The target is a bacterial zinc ribbon domain-containing protein.

Target sequence: MSATVELVPLFCTQCGTPVPAAQDEVAWTCATCGEGLVLDDEKGVRALEVRFARSSVEPGLTWKPFWVAIGRARFEVRQTYGSDRGPDELWASPQTFVLPAFECSLEEAGAWGLSFLRNPPRLAPGPAGRLQRVTVAADEAKALAEFVVLTVEAERQDRLKSVSFHLELEPPVLWALPFTGAEGSLQLTLAA

Starting binder: MEKTLLVYYKVIIIDEDGNEKEIYKKEKVKLDDVEEDDDDFEIVEKVVDKLAEEYIKEYNKDVKIEAMIPGLHYMVQEYDKDKKKLNR

A model of the two together, with the target as the first chain:
């Protein structure tokens, strides 16, 4: 038997235009008025600010969505198989987490998050473009951020055994980041 | 008690020559043996043990499990293919 999943039609909260959303999409921009929209488990469709980062290149951009949030990790337990060490000094201050809002493997998501953690992007709002599909909810962005924290700690080569921490993450903001080039060799083109 | 947990993990499959293959997964893991007084460490340990059993059954090789349950706990545990825990 074929299971056909029918989506209830979604409407832009600003202009009422129907939004043709795929089953796995969680956020969009309205094709008519540009309003950002998100599916909320409790409230249905609501407005969401979507920011497009200024690009140093104009035509031919691919706009990939990322959740951007400031967070602070507080560690409760950190144990190694040898002498216990404190967490990385990086966590003494808030950090900016930039995490894919599009489907990719956990390995790829971790790599994106770690790369941006180590080289934080400077984001300034610019003109809107065509946002690629957003399939990762903000709640998963927090889990991905936690995974990045653990990746940093696990890579410290001190034979980490276990760690517990609390990540205090500000509400993520959805940013579209600009890329140029062919699929498989895309390059980030931030103006700053 | 039954409990289903979303687990982010890396499995390292280790062959007899010491070559490593890494597998990253995000998946729901069902535990049938959670006790009311289990702490966070005990819950993650049960997840790691279950994952190790499944991967050893599939690959018949030593494994190292690095697992996280978001908001809970992170653990690293190495097993030989006879499901014996290895503490280095």
């Amino acid at each position: 038997m074929s299971a056909t999943v029918e989506l209830v039609p979604l409407f832009c909260t600003q202009c009422g235009t129907p939004v043709p959303a795929a089953q796995d999409e969680v956020a969009w921009t309205c094709a008519t008025c540009g309003e950002g929209l998100v599916l909320d488990d409790e409230k249905g469709v609501r407005a969401l600010e979507v920011r497009f980062a200024r690009s140093s290149v104009e035509p031919g951009l691919t706009w990939k969505p990322f959740w951007v949030a400031i967070g602070r990790a507080r560690f409760e337990v950190r144990q190694t198989y040898g002498s216990d060490r404190g967490p990385d000094e990086l966590w003494a201050s808030p950090q900016t987490f930039v995490l894919p809002a599009f489907e990719c493997s956990l390995e790829e998501a971790g790599a994106w998050g770690l790369s941006f953690l180590r080289n934080p992007p400077r984001l300034a709002p610019g003109p809107a473009g065509r946002l690629q599909r957003v399939t990762v909810a903000a709640d998963e962005a927090k889990a991905l951020a936690e995974f990045v924290v653990l990746t940093v700690e696990a890579e410290r080569q001190d034979r980490l055994k276990s760690v517990s921490f609390h990540l205090e993450l500000e509400p993520p903001v959805l940013w579209a980041l600009p890329f140029t080039g062919a699929e498989g060799s895309l390059q980030l083109t931030l103006a700053a | 008690m039954e409990k289903t947990l979303l687990v982010y993990y890396k499995v390292i499959i280790i062959d007899e020559d010491g070559n490593e293959k890494e597998i990253y997964k995000k998946e729901k893991v069902k535990l049938d043996d959670v006790e009311e007084d289990d702490d966070d460490f005990e819950i993650v340990e049960k997840v790691v043990d279950k994952l190790a059993e499944e991967y050893i059954k599939e690959y018949n090789k030593d494994v190292k499990i690095e697992a996280m349950i978001p908001g809970l706990h992170y653990m690293v545990q190495e097993y030989d293919k006879d499901k014996k825990k290895l503490n280095r």

All structures and binding outcomes here are computed predictions, not measurements.

## Mutant 1

Q: Does the K26Y, V76F, N87Q mutant show higher predicted affinity than the starting binder?

A: No, far lower. The binder's K26 originally forms a salt bridge with target E140, and its V76 makes backbone hydrogen bonds to target Y81 and K161. The mutant cannot be placed reliably on the target. Losing the charge pair may contribute, but no edit is tested alone.

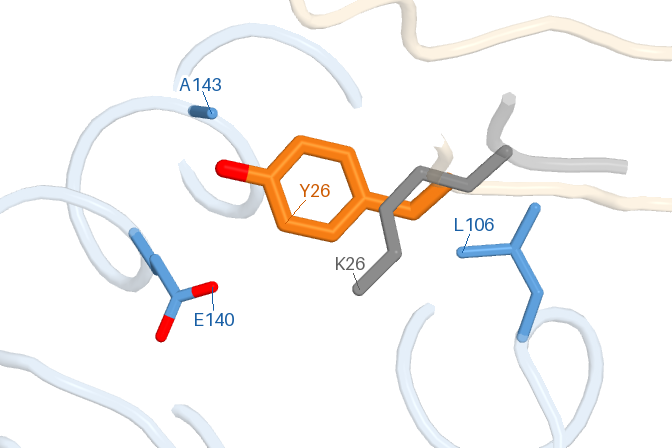
K26Y near target L106, E140 and A143, with the old side chain gray, the new one orange and target residues blue. The close-ups each come from a single predicted structure, whose polar contacts are dashed; the text counts only contacts that most of the models share.

## Mutant 2

Q: What consequence do I13V, N60K, E66I and V76L have for binding?

A: Predicted binding becomes stronger, and this is the new running best. Binder E66 has no stable contact, whereas I66 rests against target L150. Binder L76 keeps the backbone bond to target K161, loses the one to Y81 and reaches A154. The other edited positions stay off the target, so added nonpolar contact with its helix plausibly explains the gain.

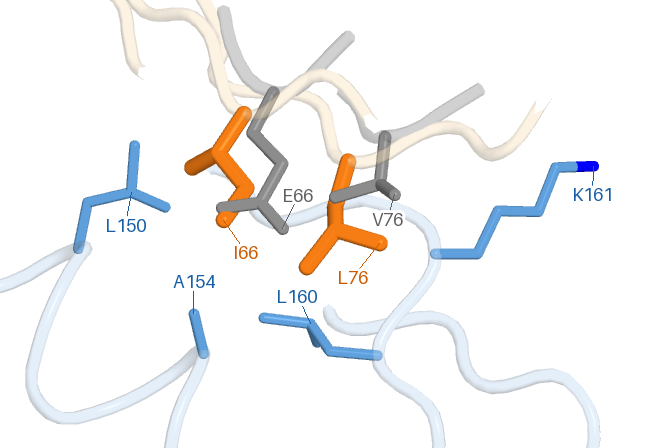
V76L and E66I with target L150, A154, L160 and K161.

## Mutant 3

Q: Suppose D62V is added. Would the binder become a poorer one?

A: No, it is predicted to be better, and the edit is kept. Neither side chain at this strand position holds a target contact. Elsewhere, binder Q77 gains a backbone bond to target K161, while binder Y74 loses its contacts with target L150 and V163. These shifts do not clearly explain the improvement.

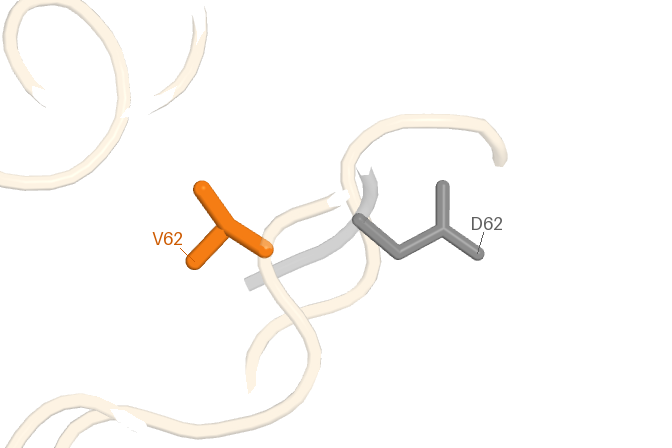
D62V, with no target residue close enough to draw.

## Mutant 4

Q: What is the expected outcome of M68N, Y74Q and L76V?

A: Probably improved binding, so all three carry forward. Binder N68 trades methionine's packing against target E146 and F147 for a hydrogen bond to E146. Binder Q74 gives up tyrosine's contacts with E146, lies against target L150 and F165, and hydrogen-bonds to the F165 backbone. The restored valine at 76 keeps only target L160. Amides may suit these polar partners, though the edits' effects cannot be separated.

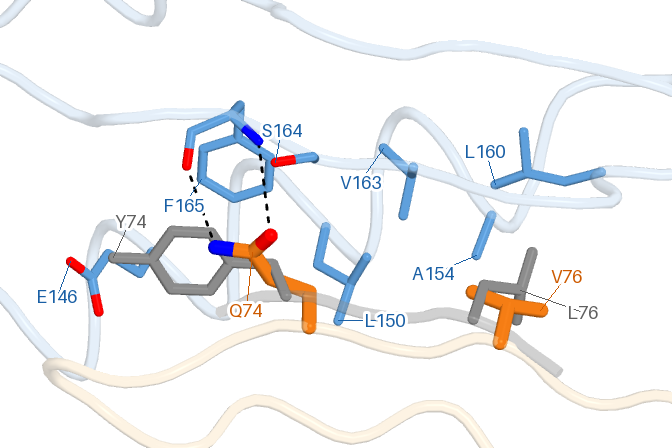
Y74Q and L76V with target E146, L150, L160 and F165.

## Mutant 5

Q: Do Y8S, Q74I and N87F enhance predicted affinity over the running best?

A: No, they greatly diminish it. Binder Y8 covers target L106, A143, L144 and F147, but the small serine reaches only L106 and F147. Binder I74 loses the hydrogen bond to target F165, gaining a backbone bond to V163, and binder F87 leans on target Y81. Binder N68 also loses its bond to target E146. Thinner packing at position 8 and the lost amide bonds are likely costs.

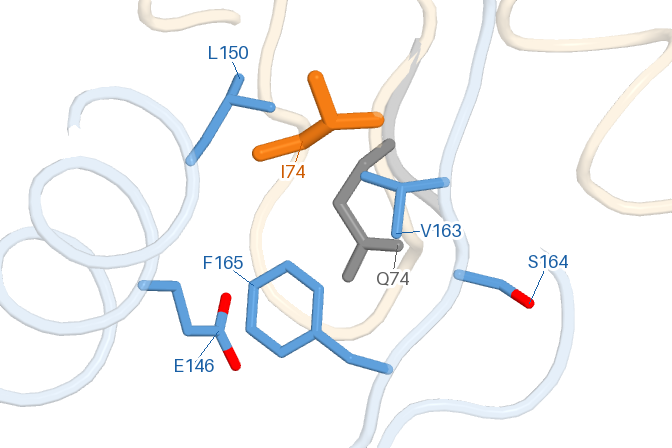
Q74I with target E146, L150, V163, S164 and F165.

## Mutant 6

Q: How do Y8V, Q74I and E78W affect binding?

A: Modelled binding becomes far weaker, and no dependable bound arrangement emerges. The edits remove the binder's aromatic ring at 8, the amide that bonds to target F165, and the charge that pairs with target R159. Any of these losses could matter.

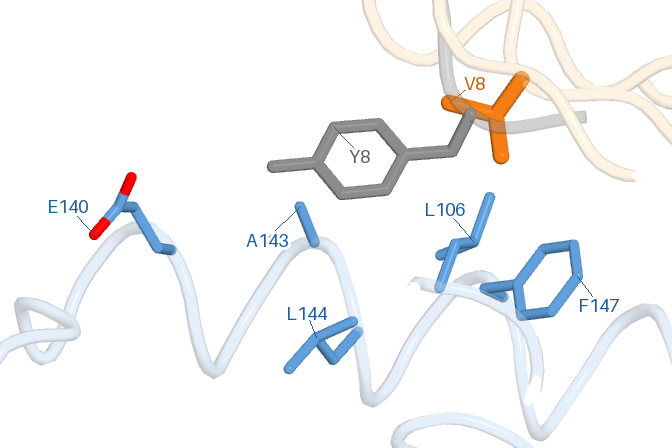
Y8V with target L106, E140, A143, L144 and F147.

## Mutant 7

Q: Suppose L72V, H73G and K83G are present. Would binding suffer?

A: No, it is predicted to improve, making this the running best. Glycine removes binder H73's contact with target S164, and none of the new residues steadily touches the target. However, binder N68 now nestles against target E146, and binder L86 against target Y81. The benefit may be indirect, perhaps through a backbone that settles differently.

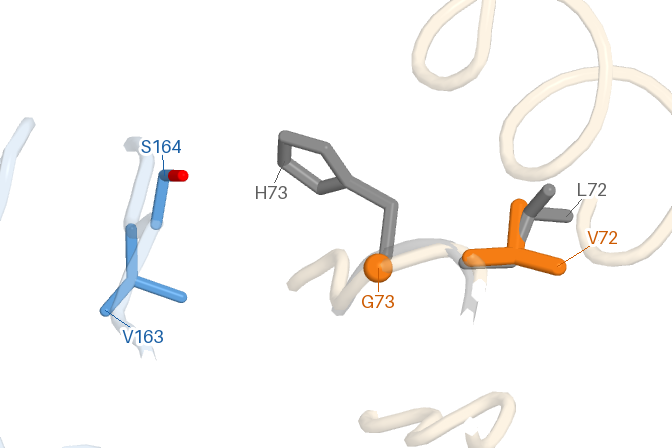
H73G and L72V with target V163 and S164.

## Mutant 8

Q: What outcome is expected from Y8I, L86Q and R88W?

A: Probably much diminished binding. In the running best, binder Y8 also hydrogen-bonds to target E140. Isoleucine, shorter and without a hydroxyl, loses that bond and the contact with target L144. Binder Q86 still meets target Y81, and binder W88 adds packing against Y81 and K161. Nonpolar character alone may be insufficient at position 8.

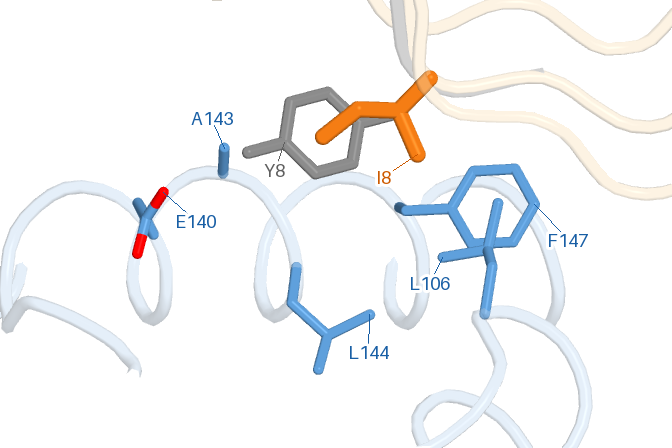
Y8I with target L106, E140, A143, L144 and F147.

## Mutant 9

Q: Does the Y24F mutant show enhanced predicted affinity over the running best?

A: No, it is comparable, and the binder keeps Y24. Either ring lies against target L106, E107 and F147, suggesting that the ring does the work here and the hydroxyl adds little.

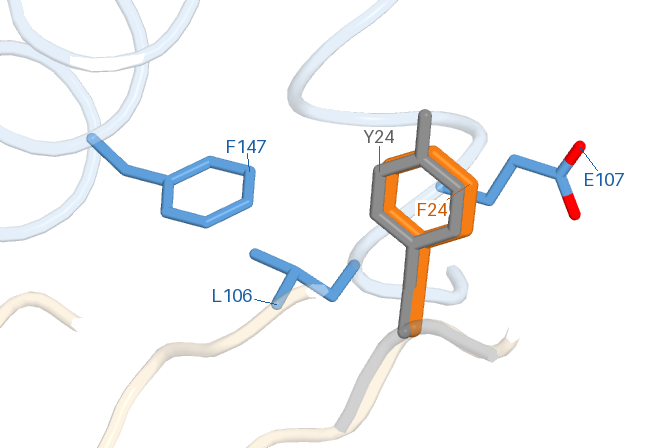
Y24F with target L106, E107 and F147.

## Mutant 10

Q: What do L6E, K10L, Q74H and G83Y do to binding?

A: Predicted binding becomes much weaker. Binder H74 contacts target L150 and F165 but lacks glutamine's hydrogen bond to the F165 backbone, a possible cost. The other edited positions touch the target faintly at most, although they could affect the binder's own fold.

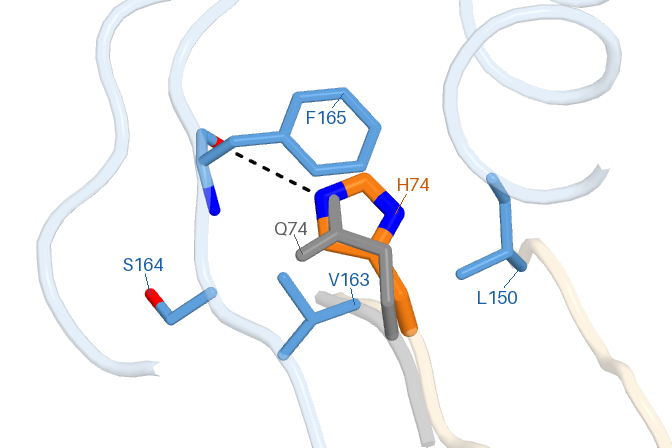
Q74H with target L150, V163, S164 and F165.

## Mutant 11

Q: Suppose F41S is introduced. Would the binder become a poorer one?

A: No, it is predicted to be about as good, and the running best stands. Neither residue at this binder helix position makes lasting target contact, which may explain why such different side chains are tolerated.

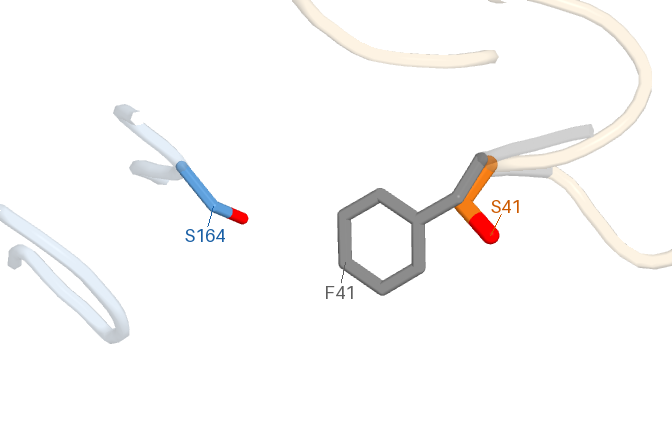
F41S with target S164.

## Mutant 12

Q: What is the expected outcome of F41V, A67I, Q74V and N87H?

A: Probably far poorer binding. Binder V74 sits against target L150, V163 and F165, but its side chain cannot form a hydrogen bond. Binder N68 stops packing against target E146 and bonds to the A143 backbone. Contacts at the other edited positions hardly change, so suspicion falls on the lost glutamine.

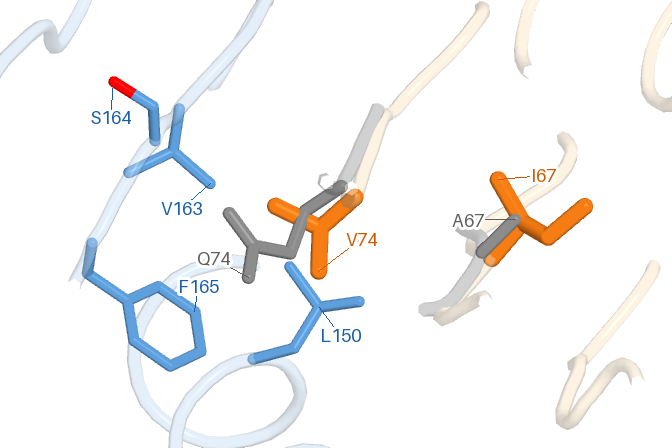
Q74V and A67I with target L150, V163, S164 and F165.

## Mutant 13

Q: Do K25F, N68H, Q74F and R88E raise predicted affinity above the running best?

A: No, it falls sharply. Binder H68 keeps the hydrogen bond to target E146 and adds contact with F147. Binder F74 spreads across target E146, L150, V163 and F165 but loses the bond to the F165 backbone. Binder positions 25 and 88 at most graze the target. Broader packing apparently does not repay what is lost.

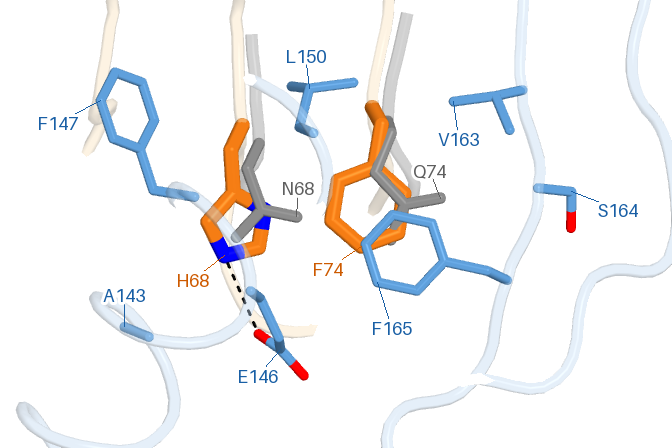
Q74F and N68H with target E146, F147, L150, V163 and F165.

## Mutant 14

Q: What consequence do K64S, Q74R and N87I have for binding?

A: Computed binding becomes far weaker. Binder R74 retains the bond to the target's F165 backbone, adds a salt bridge with E146 and packs more widely. The other edits shed only glancing contacts with target A154 and K161. The contacts do not explain this drop, and keeping the F165 bond is evidently no guarantee.

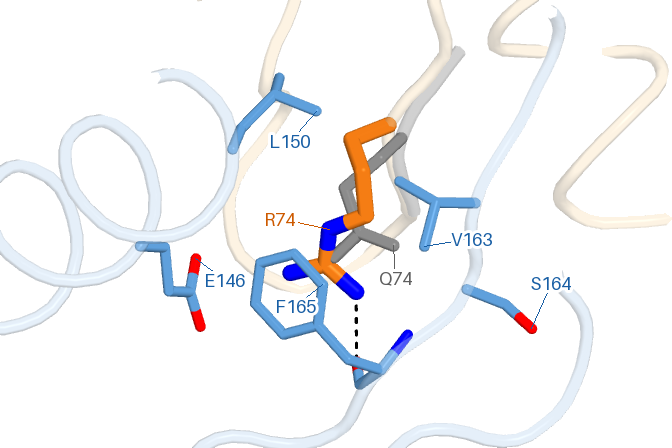
Q74R with target E146, L150, V163, S164 and F165.

## Mutant 15

Q: Suppose Y8A, K10S, N68S and P70S are present. Would the binder be poorer?

A: Yes, it is predicted to be much poorer. Binder A8 loses target E140, A143 and L144. Binder S68 touches target F147 instead of bonding to E146, and binder S70 loses proline's contact with target A143. Position 10 remains marginal. The binder's Q74 also loses its bond to target F165, and its L86 leaves target Y81. Shrinking several side chains together seems to loosen the wider interface.

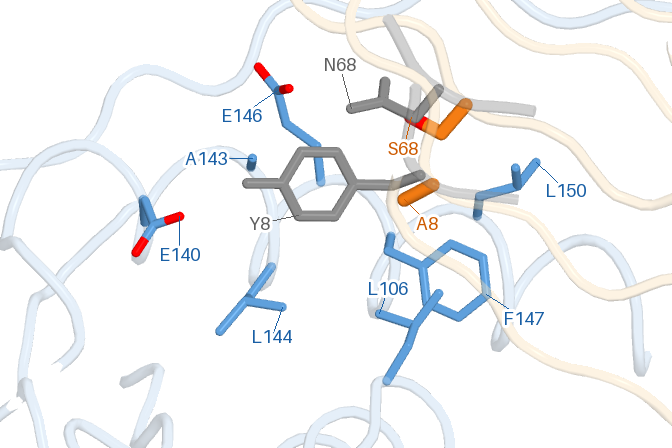
Y8A and N68S with target L106, E140, A143, L144, E146 and F147.

## The resulting design

The overall best is mutant 7, predicted to bind far better than the start. It carries I13V, N60K, D62V, E66I, M68N, L72V, H73G, Y74Q and K83G, with position 76 back at valine.

Final sequence: MEKTLLVYYKVIVIDEDGNEKEIYKKEKVKLDDVEEDDDDFEIVEKVVDKLAEEYIKEYKKVVKIIANIPGVGQMVQEYDKDGKKLNR

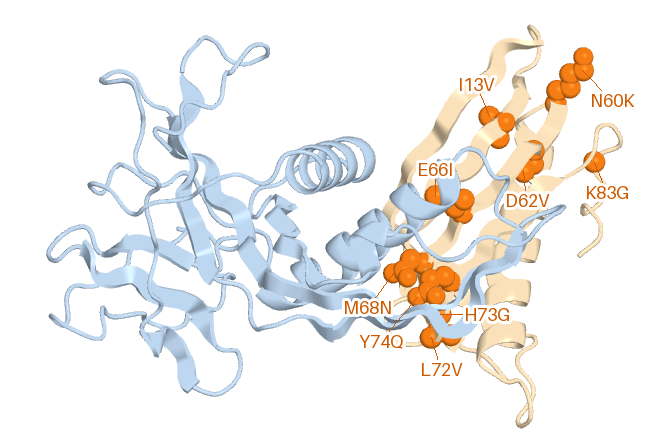
The final complex, with the target pale blue, the binder pale orange and side chains that differ from the start as orange spheres.

The predictions favor aromatic rings at binder positions 8 and 24, covering target L106 and F147. Tyrosine at 8 also bonds to target E140, while tyrosine or phenylalanine serves at 24. The binder's nonpolar I66, P70, V76 and L86 extend the packing to target L150, A143, L160 and Y81, respectively.

The favored polar contacts come from the binder's amides N68 and Q74, which bond to target E146 and the F165 backbone, and from its K26 and E78, which pair with the opposite charges of target E140 and R159.

The predictions argue against shrinking the binder's Y8, replacing its Q74 even for more packing, or removing either salt bridge. Each of those changes appears only alongside other edits, so these cautions remain inferences.